A leucine set between a glutamate and an aspartate on one helical face is the landmark of this site on a MerR family transcriptional regulator from Deinococcus. The binder is a nanobody. All structures and binding effects described here come from calculation, and none has been measured.

Target sequence, possibly a single domain: MAPLPSLSIREVAERSGCPASALRYYEDAGLIAALPRLETAARCYDPRVLDTLSVITALRGVGFGIREIRALLDIRQPGDPAPLRLKKAEQALDRLTEVLAERRRTLEEAEKLLRRWEAEVAEAQQS

Starting nanobody: EVQLAESGGGLVEPGGSLRLSCAASGRISGIFGLGWGRQAPGKQRELVATIVLLFIEIYVDSVKGRFTISRDNAKNTVYLQMNSLKPEDTAVYYCNARQRIGPGVTEQSWGQGTQVTVSS

Predicted structure:
Amino acid sequence: MAPLPSLSIREVAERSGCPASALRYYEDAGLIAALPRLETAARCYDPRVLDTLSVITALRGVGFGIREIRALLDIRQPGDPAPLRLKKAEQALDRLTEVLAERRRTLEEAEKLLRRWEAEVAEAQQS
Amino acid sequence: EVQLAESGGGLVEPGGSLRLSCAASGRISGIFGLGWGRQAPGKQRELVATIVLLFIEIYVDSVKGRFTISRDNAKNTVYLQMNSLKPEDTAVYYCNARQRIGPGVTEQSWGQGTQVTVSS
């Protein structure tokens, strides 16, 4: 097998837009992993980590917790039979759908509050 | 309706390689899985490989390390690179789409199939 290219932590940070501190946090949380390395070698990463980081960033931006994201990423683990992994993917989609519906409801409530404040300000200016 | 168009099947010697492709078109909203199943003569259709949620690759054990699934999101196209082919890989290969059509409701769609034959 030919050696695959690898990325330094700096290269990952530059290409993903994630600061190095976020990368270390995600690694500590089990969301990404550095390639196996000699005790004195610098950390490097499989280029596919960039795709993983893109998913992490999107879900974090919507407000998903680290545990939820890890459960989704763990579906990639080869230990489970394929039918079980498919079922887990469908369950993950169900959970994501529920989270997004709750976020939509919360946003709607915030919008109602903002419109109420706008009306109160308009009323006060006419006094 | 989802339309699945397969290509790339054929006859190959043991140890050879083939690359299948499948383009999805039509009513593709809600598709969360694109991949491949196969059916050998006298056998039930089985999963081969699928990509779910755009990035999770799932393989049946018998093809791990030999087959690689990939996706071109811009073209809604999935590919199956089949290396180190064995006679037991001989089957009709079907493109498969898994689509969410309602809360908790998944529908599968299948292509017309492409024959892969591995023989001396």
């Amino acid at each position: 097998m030919a050696p695959l290219p690898s990325l330094s932590i700096r290269e990952v940070a530059e290409r993903s837009g994630c600061p190095a501190s976020a990368l270390r946090y995600y690694e500590d949380a089990g969301l990404i992993a550095a390639l196996p390395r000699l005790e004195t070698a610098a950390r490097c990463y499989d280029p596919r980590v960039l795709d993983t980081l893109s998913v992490i960033t999107a879900l974090r931006g919507v407000g998903f917790g680290i545990r939820e994201i890890r459960a989704l990423l763990d579906i990639r683990q080869p230990g489970d039979p394929a039918p079980l992994r498919l079922k887990k993917a469908e369950q993950a989609l169900d959970r994501l759908t529920e989270v997004l519906a709750e976020r939509r409801r919360t946003l709607e409530e915030a919008e109602k509050l903002l419109r109420r404040w706008e009306a109160e300000v308009a009323e006060a200016q006419q006094s | 309706e989802v339309q699945l168009a397969e290509s790339g099947g054929g006859l190959v010697e043991p140890g050879g390689s083939l690359r299948l492709s499948c383009a999805a078109s039509g009513r593709i909203s809600g598709i969360f899985g694109l991949g491949w199943g196969r059916q050998a003569p006298g056998k039930q259709r089985e999963l081969v490989a699928t990509i779910v949620l755009l990035f999770i690759e799932i393989y049946v054990d018998s093809v791990k390390g030999r087959f690689t699934i990939s996706r071109d999101n811009a073209k809604n196209t999935v590919y199956l690179q089949m290396n180190s082919l064995k006679p037991e890989d001989t089957a009709v290969y079907y493109c498969n789409a898994r689509q969410r059509i309602g809360p908790g409701v998944t529908e599968q769609s299948w292509g017309q199939g492409t024959q892969v034959t591995v023989s001396s």

Numbering runs sequentially along each chain, without an antibody scheme, and every change is to the nanobody.

The landmark is target Leu93, flanked by Glu90 and Asp94. The nanobody starts with Phe32 of CDR1, Leu53 of CDR2 and Arg100 of CDR3 against that leucine. Further along CDR2, Phe55, Ile56 and Ile58 cover a largely nonpolar surface running from target Val55 to Leu86.

## Mutant 1

Leu53Tyr + Phe55Met + Ile56Arg is predicted to bind far more weakly than the starting design. No reliable complex emerges, so only the old contacts offer clues. Ile56 lies against target Ile75 and Arg76, where an incoming arginine could both spoil the packing and meet a like charge.

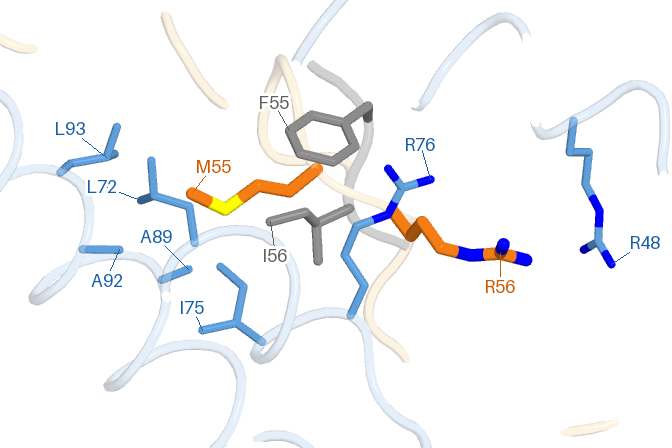
Phe55Met and Ile56Arg near target Leu72, Ile75 and Arg76, with old side chains gray, new ones orange and target residues blue. Each close-up shows one of several predicted models, with close polar atoms joined by dashes; some don't hold up in repeat predictions, and the text doesn't count them.

## Mutant 2

Phe32Val + Thr50Ile + Arg100Tyr leaves predicted affinity about the same. Val32 keeps target Leu93 but loses Glu90, and Tyr100 replaces the salt bridge to target Asp94 with a hydrogen bond. Ile50 now packs against target Leu86, while the nanobody's Gly104 and Thr106 engage the two acids. Gains and losses may cancel.

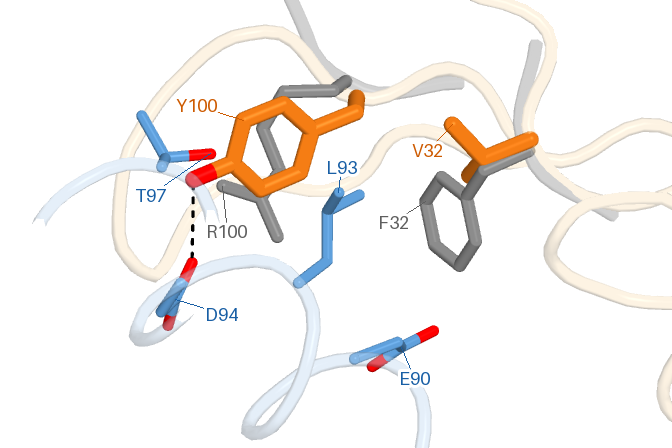
Arg100Tyr and Phe32Val beside target Glu90, Leu93 and Asp94.

## Mutant 3

The calculation disfavors Phe32Met + Phe55Trp + Arg98Met. Met32 adds target Ala89 to its contacts, and Met98 touches target Leu86 as the arginine did. Trp55 retains target Val55, Leu72 and Leu73 but loses Arg76. The larger ring may fit poorly, though removing the charge at 98 could also matter.

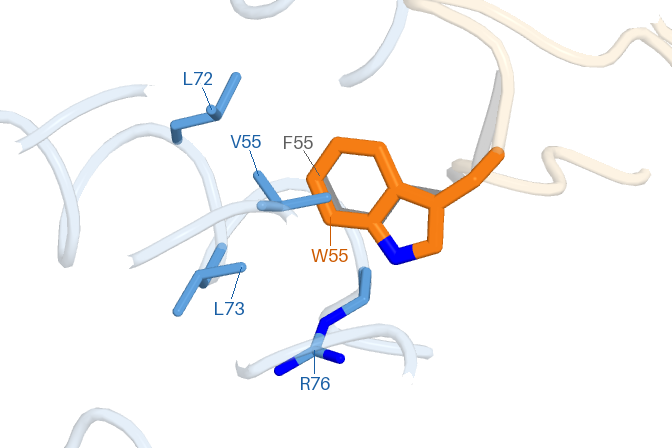
Phe55Trp among target Val55, Leu72, Leu73 and Arg76.

## Mutant 4

Phe55Tyr + Ile56Leu + Glu57Gln is expected to reduce affinity. Tyr55 reaches target Asp51 and hydrogen-bonds to the Leu72 backbone, while Leu56 keeps the isoleucine's partners. Gln57 bonds to target Arg48 in place of the former backbone bond to Arg85. Losing an acid near these arginines may cost more than the new bonds return.

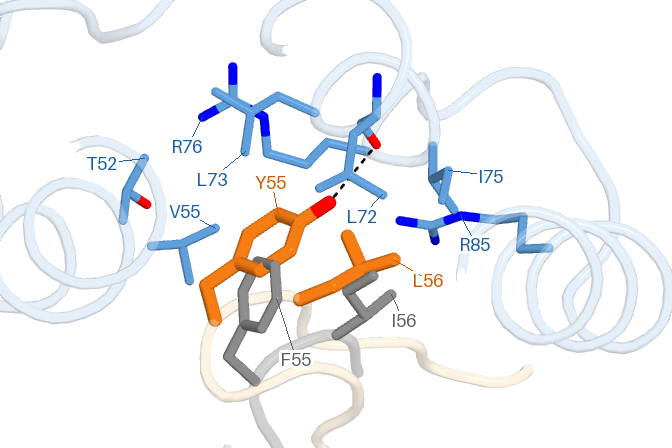
Phe55Tyr and Ile56Leu near target Val55, Leu72, Ile75 and Arg76.

## Mutant 5

Phe32Met + Glu57Asp + Arg98Asn is strongly disfavored by the calculation, and its placement on the target is uncertain. Met32 was compatible with docking in mutant 3, which casts suspicion on the shorter side chains at 57 and 98. Asparagine may cover target Leu86 less well than arginine's long stem.

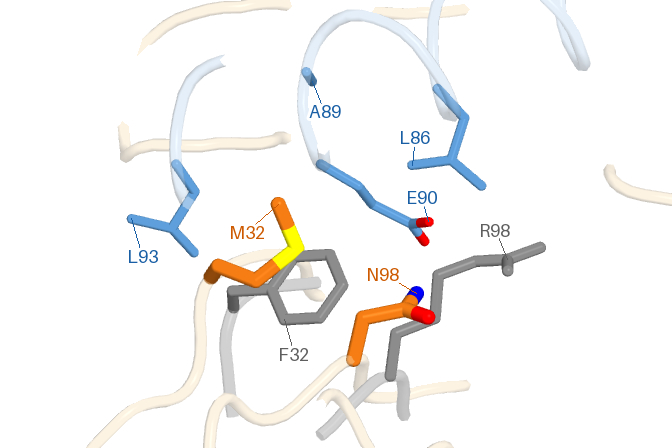
Phe32Met and Arg98Asn near target Leu86, Glu90 and Leu93.

## Mutant 6

Weaker binding is predicted for Phe32Asp + Phe55Trp + Gly104Tyr. Asp32 no longer packs against target Glu90, possibly repelled by it, and Trp55 loses target Leu72. CDR3 gains contacts: Tyr104 lies along target Asp94, Thr97 and Glu98, Arg98 pairs with target Glu90, and Arg100 bonds to target Thr97. These apparently fail to compensate.

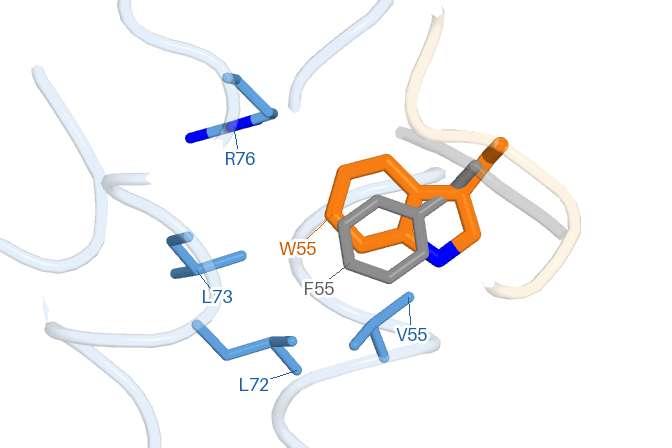
Phe55Trp beside target Val55, Leu72, Leu73 and Arg76.

## Mutant 7

With Phe32Tyr + Leu54Lys + Val105Thr, expected affinity hardly moves. Tyr32 preserves the ring's packing on target Glu90 and Leu93 and adds a hydrogen bond to Glu90. Positions 54 and 105 have no lasting target contact before or after, which probably explains their tolerance of polar side chains.

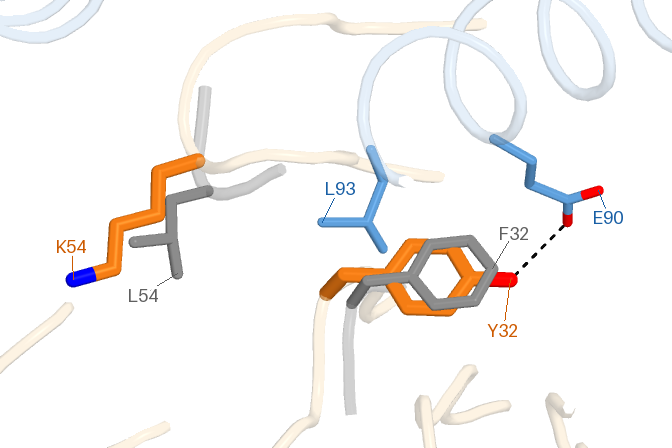
Phe32Tyr and Leu54Lys, shown with target Glu90 and Leu93.

## Mutant 8

The calculation is indifferent to Leu53Ile + Ile56Ala + Ile58Val. Ile53 extends from target Leu93 to Ile75, Ala89 and Ala92, while the smaller Ala56 and Val58 give up target Ile75 and Leu86, respectively. The nanobody's Leu54 takes over target Leu72 and Leu73 from Phe55. CDR2 seems able to redistribute its packing when its side chains stay nonpolar.

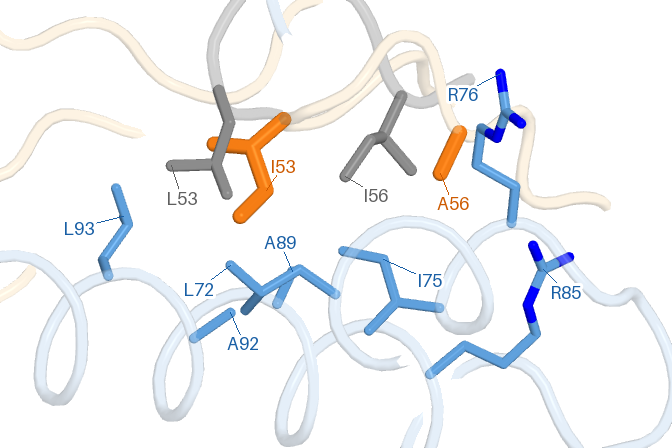
Leu53Ile and Ile56Ala near target Ile75, Arg76, Ala89 and Leu93.

## Mutant 9

Phe32Asn + Ile58Asp + Thr106His brings a large predicted loss of affinity, with no dependable binding arrangement. Ile58 normally rests on target Ala82, Arg85 and Leu86. Despite the nearby arginine, burying an aspartate there is probably costly, and Asn32 also takes a hydrophobic ring away from target Leu93.

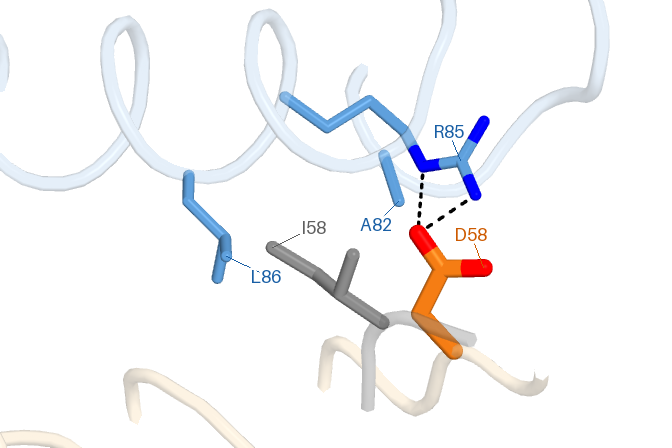
Ile58Asp beside target Ala82, Arg85 and Leu86.

## Mutant 10

Leu53Met + Phe55Met + Ile58Tyr is expected to reduce affinity sharply. The nanobody finds no convincing position, although all three side chains remain largely hydrophobic. Shape may be the difficulty: methionines are flexible, and tyrosine may be too bulky for the surface around target Ala82 and Leu86.

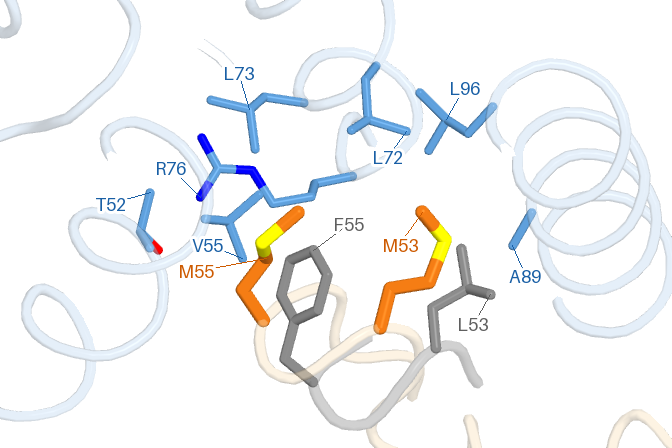
Phe55Met and Leu53Met near target Val55, Leu72, Leu73 and Ala89.

## Mutant 11

For Phe32Ile + Ile58Gln + Gly104His, predicted binding is much weaker, and the complex cannot be modelled with confidence. A similar residue at 32 and a larger one at 104 both allowed docking earlier. That makes Gln58 the likeliest cause, since it brings a polar amide against target Leu86.

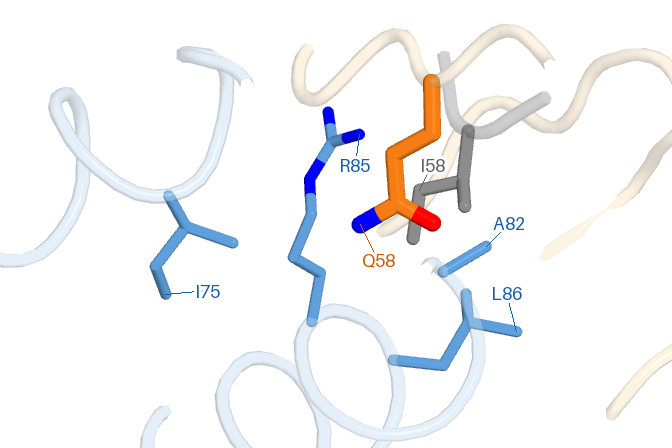
Ile58Gln near target Ala82, Arg85 and Leu86.

## Mutant 12

Phe55Ile + Arg100Lys + Val105Thr is predicted to bind more tightly than the starting design. Ile55 keeps target Val55 and Leu73 and exchanges Leu72 and Arg76 for Asp51 and Thr52, suggesting that a compact, branched side chain settles better toward that helix. Lys100 preserves the packing on target Leu93 and the salt bridge to Asp94, while Thr105 stays off the interface. All three changes carry forward into the best design so far.

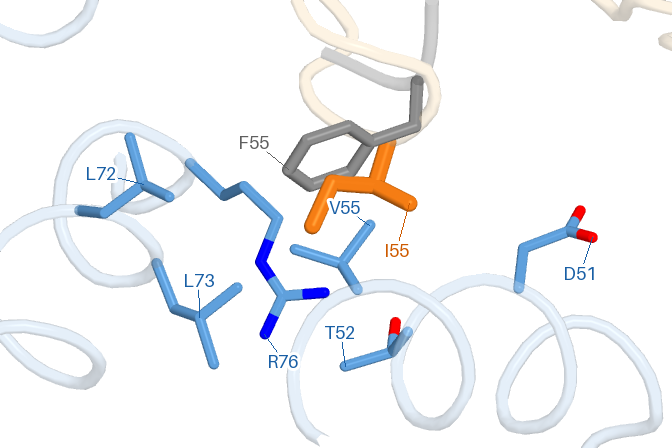
Phe55Ile among target Asp51, Thr52, Val55 and Leu73.

## Mutant 13

Against this new baseline, the calculation heavily disfavors Val52Phe + Leu53Trp + Ile58Asp. No trustworthy complex forms. The nanobody's Val52 and Leu53 both sit against target Ala89, where two large rings may not fit together. Asp58 also repeats the unpromising acid beside target Leu86.

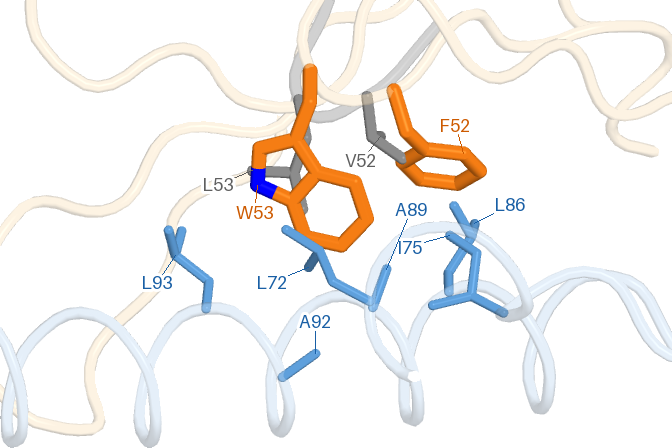
Leu53Trp and Val52Phe near target Leu86, Ala89 and Leu93.

## Mutant 14

Leu53Gln + Ile56Thr + Thr106Ser is predicted to bind far more weakly than the best design so far, and its docking is unresolved. Thr106 only grazed target Glu90, so the CDR2 changes are the more plausible causes. They put polar groups where hydrocarbon covered target Ala89, Leu93 and Ile75.

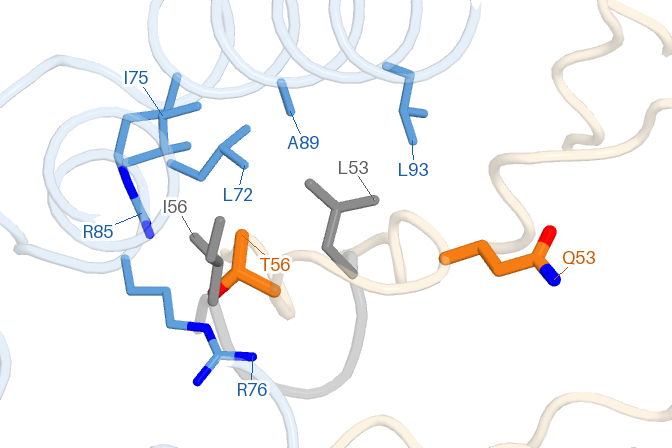
Ile56Thr and Leu53Gln near target Ile75, Arg76, Ala89 and Leu93.

## Mutant 15

A steep fall in affinity is expected from Leu53Asp + Ile55Thr + Ile56Trp. With no credible complex, the causes cannot be separated. Asp53 brings charge to target Ala89 and Leu93, Thr55 offers less nonpolar surface to target Val55, and Trp56 may crowd target Ile75 and Arg76.

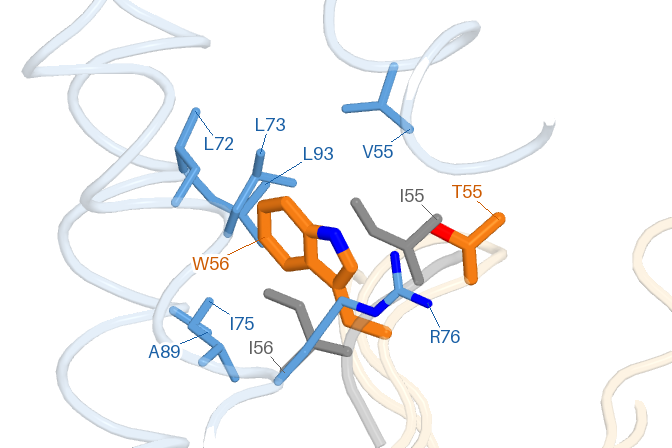
Ile56Trp and Ile55Thr near target Val55, Leu73, Ile75 and Arg76.

## Mutant 16

Lys100Arg + Gly102Arg + Thr105Val makes little difference to predicted binding. Arg100 engages target Leu93 and Asp94 as lysine does, and neither 102 nor 105 makes steady contact. Because this mutant reverses two changes from mutant 12 without evident cost, Ile55 is the probable source of that gain, assuming Arg102 is neutral.

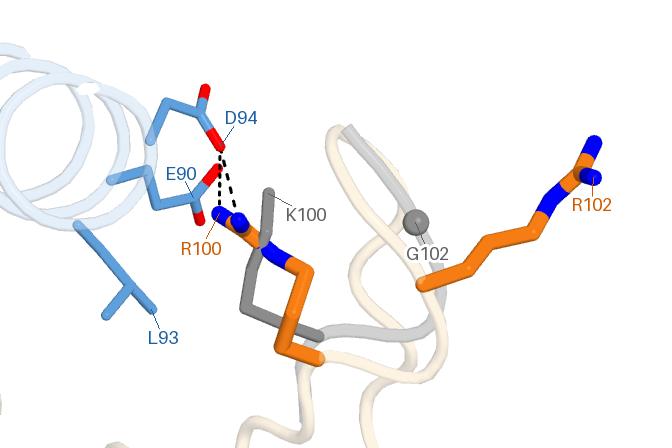
Lys100Arg and Gly102Arg, shown with target Glu90, Leu93 and Asp94.

## Mutant 17

Phe32Trp + Leu53Phe + Leu54Gly is expected to enhance affinity. Trp32 adds target Leu86 and Ala89 to Glu90 and Leu93, while Phe53 keeps target Ala89 and Leu93 and reaches Leu72. Gly54 makes no steady contact but may help the loop bend. Ile55 loses target Leu73, whereas Lys100 gains target Thr97 and Thr106 hydrogen-bonds to target Glu90. Broader aromatic coverage is a plausible explanation, though no change is tested alone. All three join the best design so far.

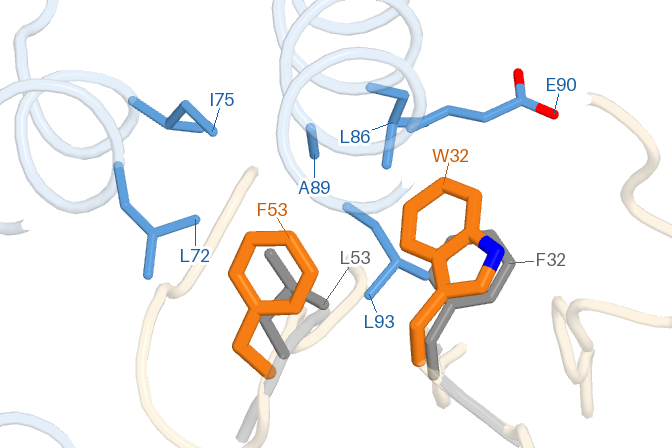
Leu53Phe and Phe32Trp against target Leu72, Leu86, Ala89 and Leu93.

## Mutant 18

Val52Ile + Phe53Pro + Ile55Lys is strongly disfavored by the calculation. Pro53 and Lys55 lose steady contact with the target, and Ile52 only brushes target Ile75, Leu86 and Ala89. Glu57 also loses a salt bridge to target Arg48, and Lys100 slips off target Leu93. Proline and a charged side chain probably dislodge CDR2 from its nonpolar bed.

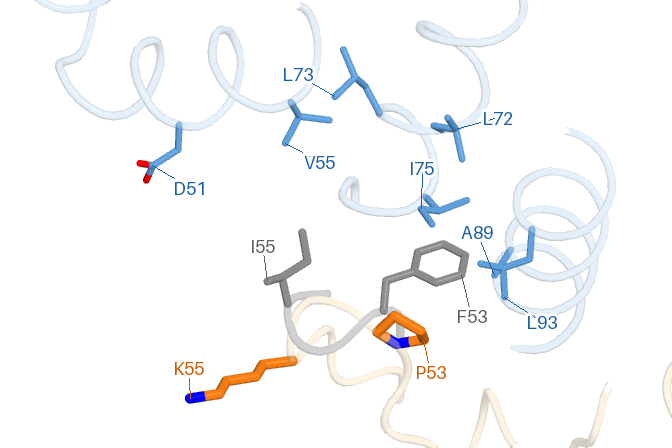
Phe53Pro and Ile55Lys near target Val55, Leu72, Ala89 and Leu93.

## The resulting design

The best design overall is mutant 17, carrying Phe32Trp + Leu53Phe + Leu54Gly + Phe55Ile + Arg100Lys + Val105Thr. It is predicted to bind far more tightly than the start, with moderate confidence in the modelled interface.

Final nanobody: EVQLAESGGGLVEPGGSLRLSCAASGRISGIWGLGWGRQAPGKQRELVATIVFGIIEIYVDSVKGRFTISRDNAKNTVYLQMNSLKPEDTAVYYCNARQKIGPGTTEQSWGQGTQVTVSS

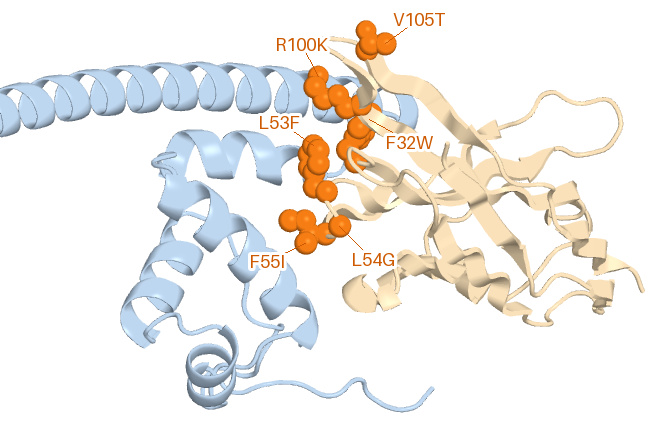
The whole final complex, with the target pale blue, the nanobody pale orange and side chains that differ from the start as orange spheres.

## What the target wants

The predictions favor broad hydrophobic coverage of target Leu86, Ala89 and Leu93. The nanobody's Trp32 and Phe53 supply this together, supported by Val52 on Ala89 and by Leu47, Thr50 and Arg98 on Leu86. Branched aliphatic side chains suit the rest of CDR2: Ile55 against target Asp51, Thr52 and Val55, Ile56 against target Ile75 and Arg76, and Ile58 against target Ala82, Arg85 and Leu86.

Complementary polar groups border this core. Lysine or arginine at 100 pairs with target Asp94 while its stem covers Leu93, Glu57 pairs with target Arg48, and Thr106 bonds to target Glu90. Positions 54, 102 and 105 appear permissive.

The calculations argue against charged or small polar residues at 53, 55, 56 and 58, against proline at 53, and against methionine or rings larger than phenylalanine at 55. Each of these was tried alongside other changes, so the overall pattern is firmer than the verdict on any single residue.